Fitting a helical minibinder to a plant integrase

A binder for this site on an integrase from Solanaceae has two kinds of chemistry to satisfy. The target's helices present oily and aromatic side chains, with charged and polar groups close by. The problem is to cover the first kind without stripping water from the second and offering nothing in return.

The target sequence is: MAAPPIFQEGASLTRPPFFNGKYYGWWKNRMMDFIIAENYDLWNVVMDGPIIPTKLGADGTVLPKGRLELTPENKIALQNNAKAKNILICGLGPDEYNRISSCSTAKEIWDTLQTAHEGMSQMKKCKIDYLNRKYELFRMKDGETIQEMHSRFTSIIDEMDSLGE

The 88-residue minibinder starts as: SEAEKVERLEAYMLASMAASEARRLIASDDEDDQELGVILLHNAMDAVRRNGGEVPQSLYDRFAEEPLAVADEFIAVVDGIIRRVLAE

Predicted complex (target, then binder):
């Protein structure tokens, strides 16, 4: 099988994908892949919200921990909350940053951008899946030579160019 | 190997067909089609890179501003890659 030929790879691990308000669907997929490649726990913070370390109060209620009560594991979780938010912020142009300036968490930023920019999202996903399926089946046939495969490829390209006029 | 050459050619030819469809979508007046085309084109560029083809970083840098021109340049890039592999 060819590698998933139309999947997100090669995103820079040093800089998050930039979003200037255009092509939200493309940016969203790249940003998701970037965050997952950095650390899957960061992606969980984006999708599920921040991890808040807790304790039991005197009456048995669940309360957030104070700063002096944090374990090393709690501090890592808080660092992940902040890092996920910063990755998203660093990827935004000025207009998009202003849009999310009141957001407190990575999840709020992600959801706000999705609400603002995603229309007909399900139909777009279906179209993308259809196109990927349509083109992932090009393979050399049994008994075909490379030259014959190339000739078949050229014929397909010529037809596509003709139809797209 | 010959099998690896075939797999690369399959991937590059597939990416070229996807890029031609992407170009058509990007040239459309429909903004939903334009966005779909941009996604398809980027995936095609990634597929070529993943399979050892050199896709200039400048195409990724210009993608959001000039998607139609990037599509045309990428099609030419992948055509060149295919021709070089066929000559191997």
């Amino acid at each position: 099988m060819a590698a998933p030929p139309i999947f997100q790879e090669g995103a820079s691990l040093t800089r998050p994908p930039f979003f200037n308000g255009k092509y939200y669907g493309w940016w969203k997929n790249r940003m998701m892949d970037f965050i997952i490649a950095e650390n899957y726990d960061l992606w969980n913070v984006v999708m599920d919200g921040p991890i808040i370390p807790t304790k039991l109060g005197a009456d048995g209620t669940v309360l957030p921990k104070g700063r002096l009560e944090l374990t090393p594991e709690n501090k890592i979780a808080l660092q992940n909350n902040a890092k996920a938010k910063n990755i998203l912020i660093c990827g935004l142009g000025p207009d998009e940053y202003n849009r999310i300036s009141s957001c407190s968490t990575a999840k709020e930023i992600w959801d706000t951008l999705q609400t603002a920019h995603e229309g007909m999202s399900q139909m777009k996903k279906c179209k993308i899946d259809y196109l990927n399926r349509k083109y992932e089946l090009f393979r050399m046939k049994d008994g075909e030579t490379i030259q014959e495969m190339h000739s078949r490829f050229t014929s397909i390209i010529d037809e596509m160019d003709s139809l797209g006029e | 190997s010959e099998a690896e050459k075939v797999e690369r050619l399959e991937a590059y030819m597939l990416a070229s067909m996807a890029a031609s469809e992407a170009r058509r979508l990007i040239a459309s007046d429909d903004e939903d089609d334009q966005e779909l085309g941009v996604i398809l084109l980027h995936n095609a560029m990634d597929a070529v890179r993943r399979n050892g083809g050199e896709v200039p970083q400048s195409l990724y840098d210009r993608f959001a501003e000039e998607p139609l021109a990037v599509a045309d340049e990428f099609i030419a890039v992948v055509d060149g890659i295919i021709r070089r592999v066929l000559a191997e």

Every structure and change in binding described here is a computational prediction, not an experimental observation. Each trial makes one substitution in the parent sequence, the best binder so far, and only a predicted improvement is carried forward.

1. What does changing Asn43 to Tyr do in the binder's second helix? Predicted binding stays about level. The asparagine has no lasting contact, and the ring only grazes target Asn132. Elsewhere, binder Asp32 loses its salt bridge to target Lys124.

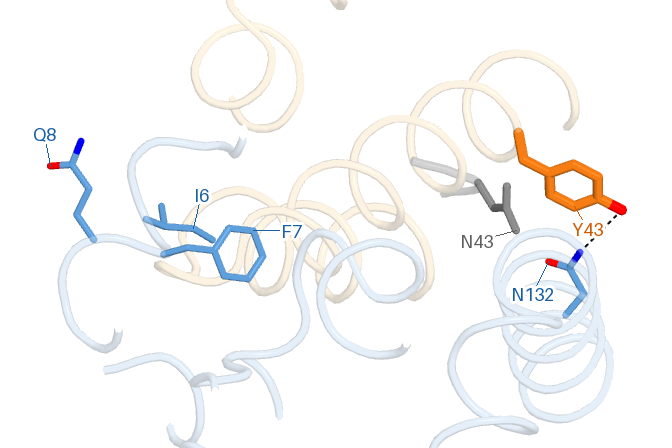
Asn43 to Tyr, with the old side chain gray, the new one orange, and target Ile6, Phe7, Gln8 and Asn132 blue. Only one of the repeated predictions is pictured each time, with dashes for its possible hydrogen bonds; the text counts only contacts that most of the models share.

2. How does Ser20 to Arg fare in the first helix? It is predicted to boost binding, and joins the parent sequence. Serine touches only target Met160, whereas arginine also lies against Ile157 and Asp161, forming a salt bridge with the latter. The longer side chain may help simply by covering more surface.

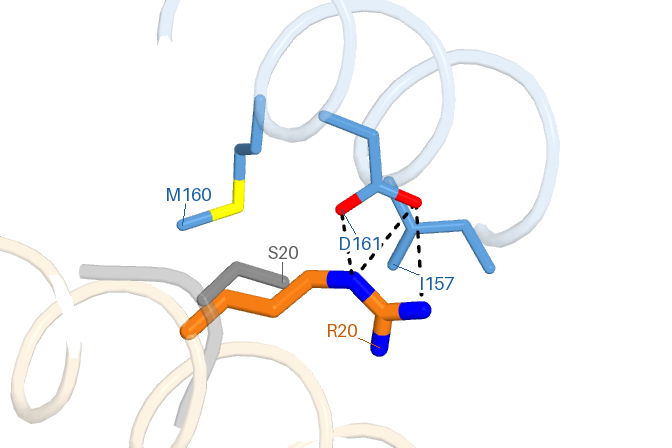
Ser20 to Arg, beside target Ile157, Met160 and Asp161.

3. Does Leu36 to Ile, in the second helix, make a difference? It is predicted to boost binding and is kept. Both isomers touch target Lys127 and Ile128, but isoleucine trades Leu131 for Lys124, and binder Asp32 regains a salt bridge to that lysine. Branching nearer the backbone may suit the local shape.

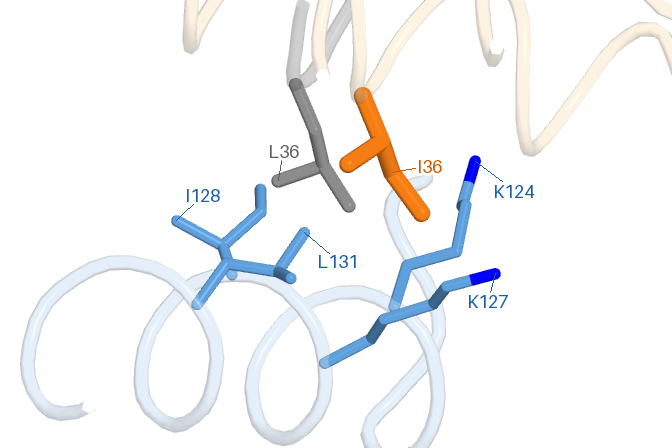
Leu36 to Ile, with target Lys124, Lys127, Ile128 and Leu131.

4. What about Leu9 to Phe, early in the first helix? This substitution is predicted to diminish binding. The ring keeps leucine's contact with target Ile146 and adds His150, but binder Leu14 and His42 lose contacts elsewhere. Its bulk may shift how the binder sits.

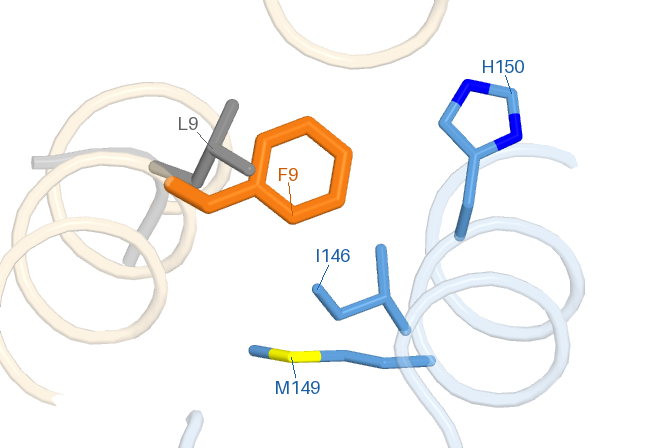
Leu9 to Phe, near target Ile146, Met149 and His150.

5. What follows from changing Tyr60 to Gly in the third helix? Modelled binding hardly moves. Tyrosine rests against target Arg30, while glycine makes no steady contact, and binder Val38 and His42 also slip off target Trp26. These contacts seem to contribute little.

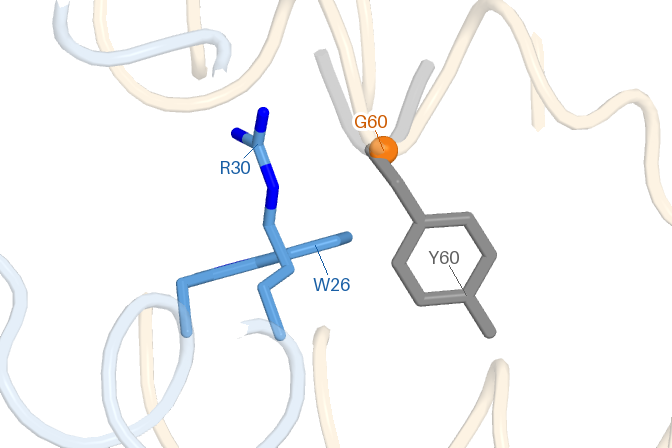
Tyr60 to Gly, with target Trp26 and Arg30.

6. How does the first helix take Met13 to Lys? The change is predicted to diminish binding sharply. Methionine nestles among target Phe138, Met149, His150 and Phe153, and lysine holds on to none of them. Both side chains are long and flexible, so the likely problem is the cost of burying a charge in a largely oily pocket.

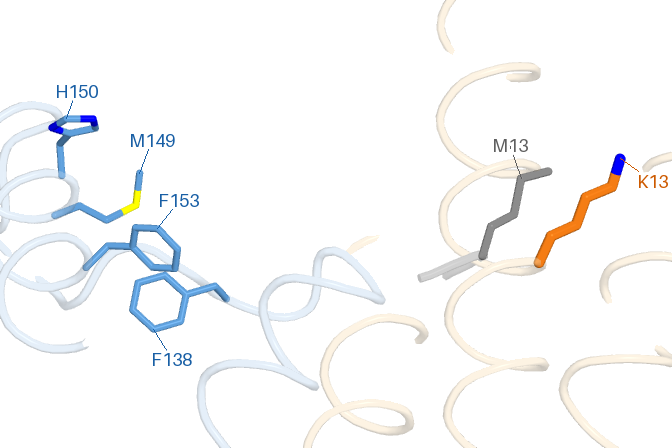
Met13 to Lys, with target Phe138, Met149, His150 and Phe153.

7. And if the substitution is Tyr60 to Gln? Predicted binding is essentially unchanged. Like glycine, glutamine gives up the contact with target Arg30, again suggesting that the ring is dispensable. Elsewhere, binder Arg23 gains a salt bridge to target Asp161, without net benefit.

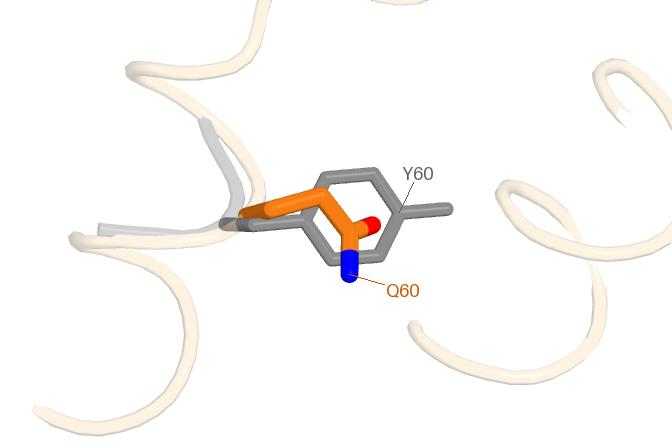
Tyr60 to Gln, with the old binder laid onto the new pose and no target residue close enough to draw.

8. What does Ala64 to Leu do, further along the third helix? It leaves computed binding much the same. Leucine keeps alanine's contact with target Tyr23 and reaches Trp26, while binder Glu65 pairs with target Arg30. Added contacts alone do not guarantee a better design.

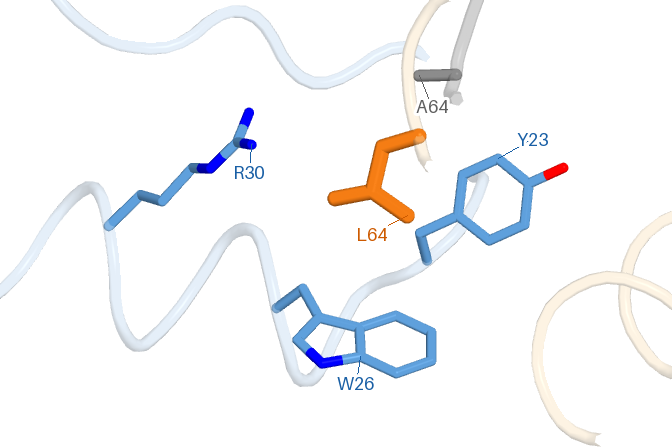
Ala64 to Leu, beside target Tyr23, Trp26 and Arg30.

9. What happens on changing Leu14 to Gly in the first helix? It is predicted to boost binding greatly, and enters the parent sequence. Leucine presses against target Tyr135, Glu136 and Phe138, whereas glycine only brushes the rings. Meanwhile, binder Leu40 meets target Leu131, binder Asn43 hydrogen-bonds to target Asn132, and binder Arg23 pairs with target Asp161. Glycine usually destabilizes a helix, but removing bulk here may let the partners settle closer.

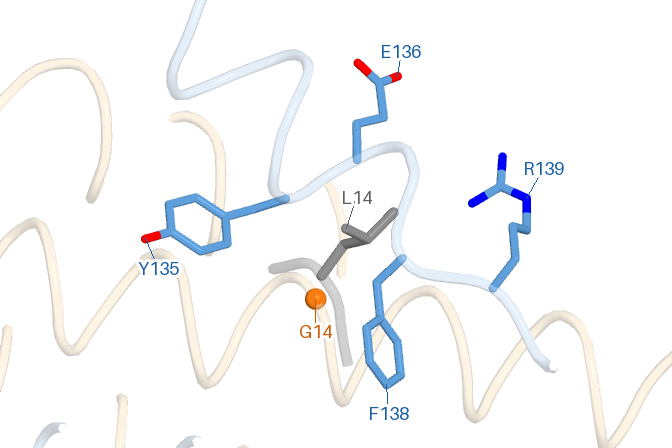
Leu14 to Gly, with target Tyr135, Glu136, Phe138 and Arg139.

10. How does Leu40 to Arg play out in the second helix? It is predicted to diminish binding steeply. Arginine keeps leucine's contacts with target Leu131 and Asn132 and even hydrogen-bonds to the latter. However, binder Leu9 leaves target Ile146, and binder Arg23 loses its salt bridge. A longer, charged side chain may unsettle the wider fit.

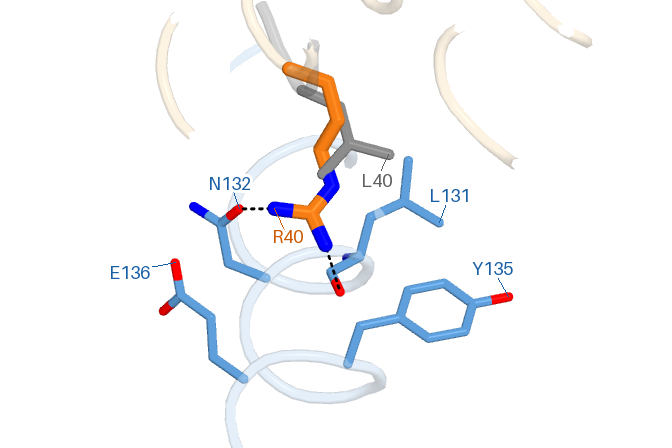
Leu40 to Arg, near target Leu131, Asn132, Tyr135 and Glu136.

11. What is the effect of Arg20 to Phe? Predicted binding holds steady, so arginine stays. Phenylalanine covers the same target residues, Ile157, Met160 and Asp161, without the salt bridge. This suggests that reach matters more than charge here.

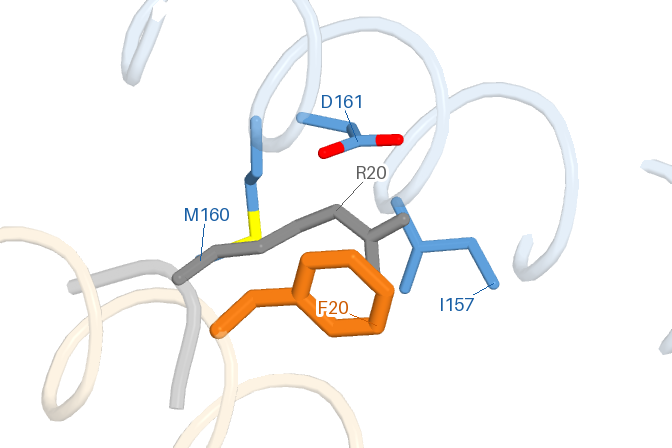
Arg20 to Phe, beside target Ile157, Met160 and Asp161.

12. Does His42 to Gln, in the second helix, alter anything? Expected binding is about the same. Histidine skims target Arg30, while glutamine leans on target Trp26, apparently an even exchange.

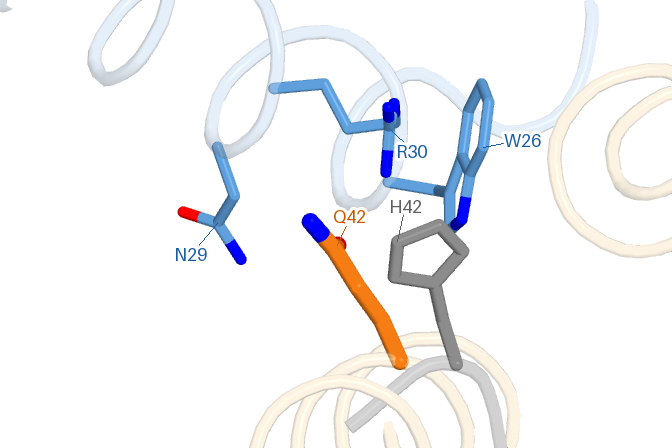
His42 to Gln, with target Trp26, Asn29 and Arg30.

13. What about Arg50 to Lys, late in the same helix? No real change in binding is predicted. The positive charge is preserved, and neither side chain stays in touch with the target.

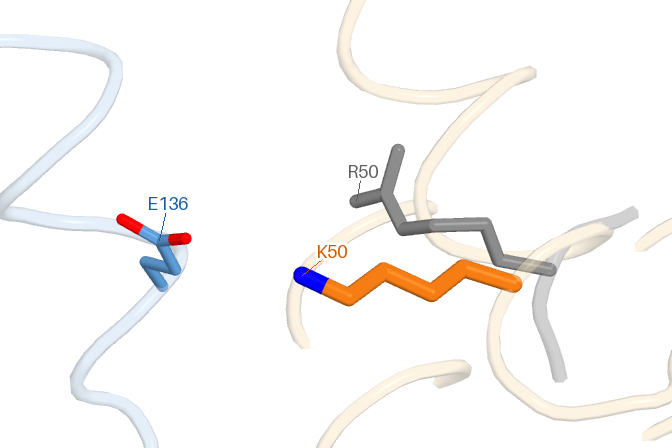
Arg50 to Lys, with target Glu136.

14. How does Arg49 to Tyr compare, one position earlier? It is neutral for modelled binding. Arginine has no settled partner, and although tyrosine reaches target Pro4, that contact outside the main site seems to add little.

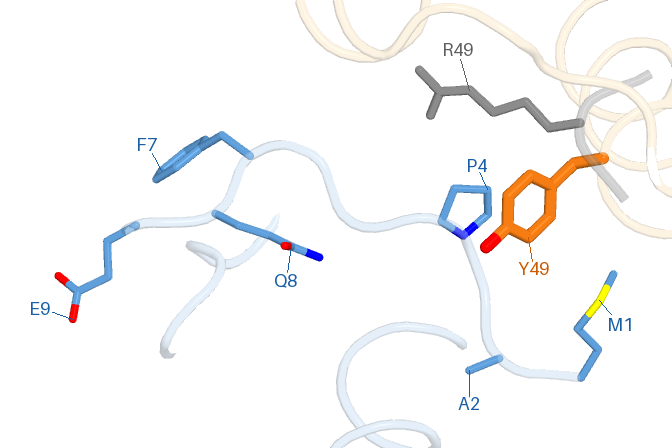
Arg49 to Tyr, with target residues including Pro4, Phe7, Gln8 and Glu9.

15. What comes of reversing a charge with Asp46 to Lys? Binding is predicted to remain similar. Neither residue engages the target steadily from this second-helix position, which probably explains the tolerance.

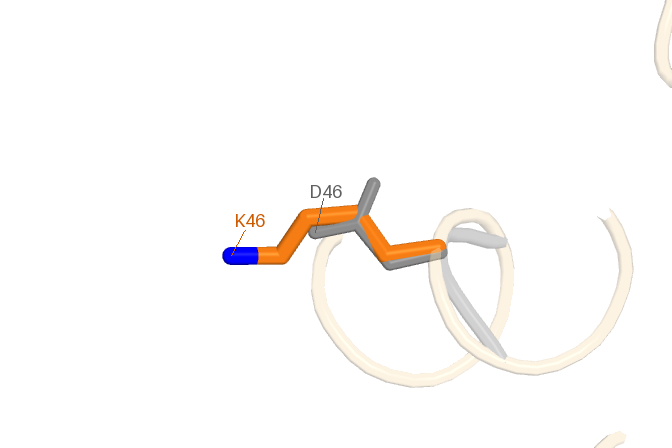
Asp46 to Lys, with the old binder overlaid on the new pose and no target residue near enough to show.

16. Where does Leu40 to Tyr lead? It is predicted to diminish binding, though less than arginine. Tyrosine still touches target Leu131 and hydrogen-bonds to its backbone, but loses Asn132. Binder Asn43 also gives up its hydrogen bond, and binder Arg23 its salt bridge. Again, a larger, more polar residue seems to disturb more than it adds.

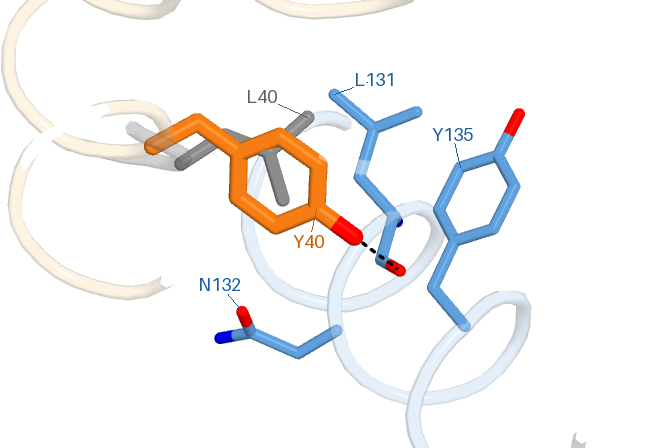
Leu40 to Tyr, beside target Leu131, Asn132 and Tyr135.

17. What does Glu10 to Asn do in the first helix? Computed binding barely shifts. Asparagine loses glutamate's contact with target Met149, but still lies against Arg139 and hydrogen-bonds to the backbone of Met140. The negative charge appears unnecessary.

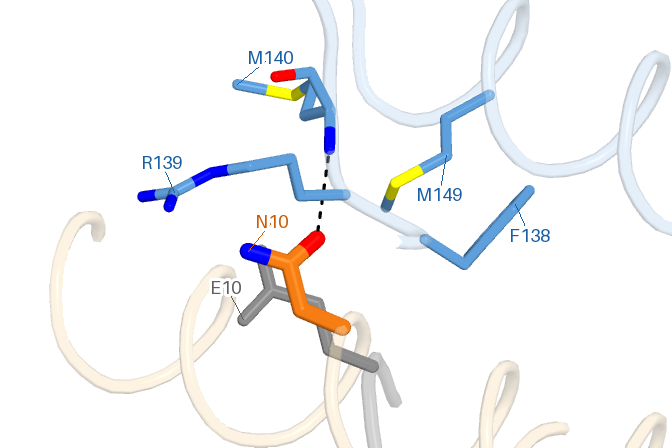
Glu10 to Asn, with target Phe138, Arg139, Met140 and Met149.

18. How does Leu86 to Asn fare in the fourth helix? Predicted binding is comparable, and leucine stays. Both side chains touch target His150, so this contact does not seem to require an oily residue.

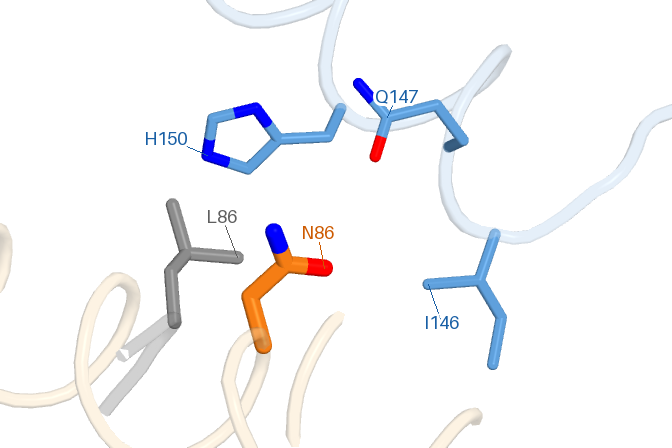
Leu86 to Asn, near target Ile146, Gln147 and His150.

The best design of the series combines Leu14 to Gly, Ser20 to Arg and Leu36 to Ile, which together are predicted to boost binding greatly over the start.

Its sequence is: SEAEKVERLEAYMGASMAAREARRLIASDDEDDQEIGVILLHNAMDAVRRNGGEVPQSLYDRFAEEPLAVADEFIAVVDGIIRRVLAE

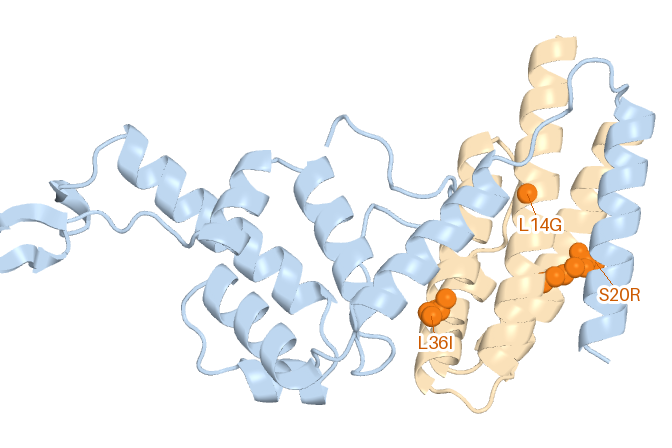
The whole final complex, with the target pale blue, the binder pale orange and the side chains that differ from the start as orange spheres.

The predictions favor an oily core along the binder's first helix. Binder Met13 fills the pocket around target Phe138 and Phe153, supported by binder Met17, which no trial varies. Nearby on the binder, glycine is favored over leucine at position 14 and leucine over phenylalanine at 9. Position 20 suits a side chain long enough to span target Ile157 to Asp161, whether arginine or phenylalanine.

On the second helix, the predictions favor medium-sized aliphatic residues: Ile36 against target Lys124, Lys127 and Ile128, and Leu40 against target Leu131 and Asn132. Modelled salt bridges from binder Arg23, Asp32, Asp33 and Glu35 border the core, though none is tested alone. Binder positions 10, 42, 43, 46, 49, 50, 60, 64 and 86 tolerate the substitutions tried. The things to avoid are a charge at 13, extra bulk at 9, a side chain as large as leucine at 14, and a larger polar residue at 40, even one that brings a new hydrogen bond.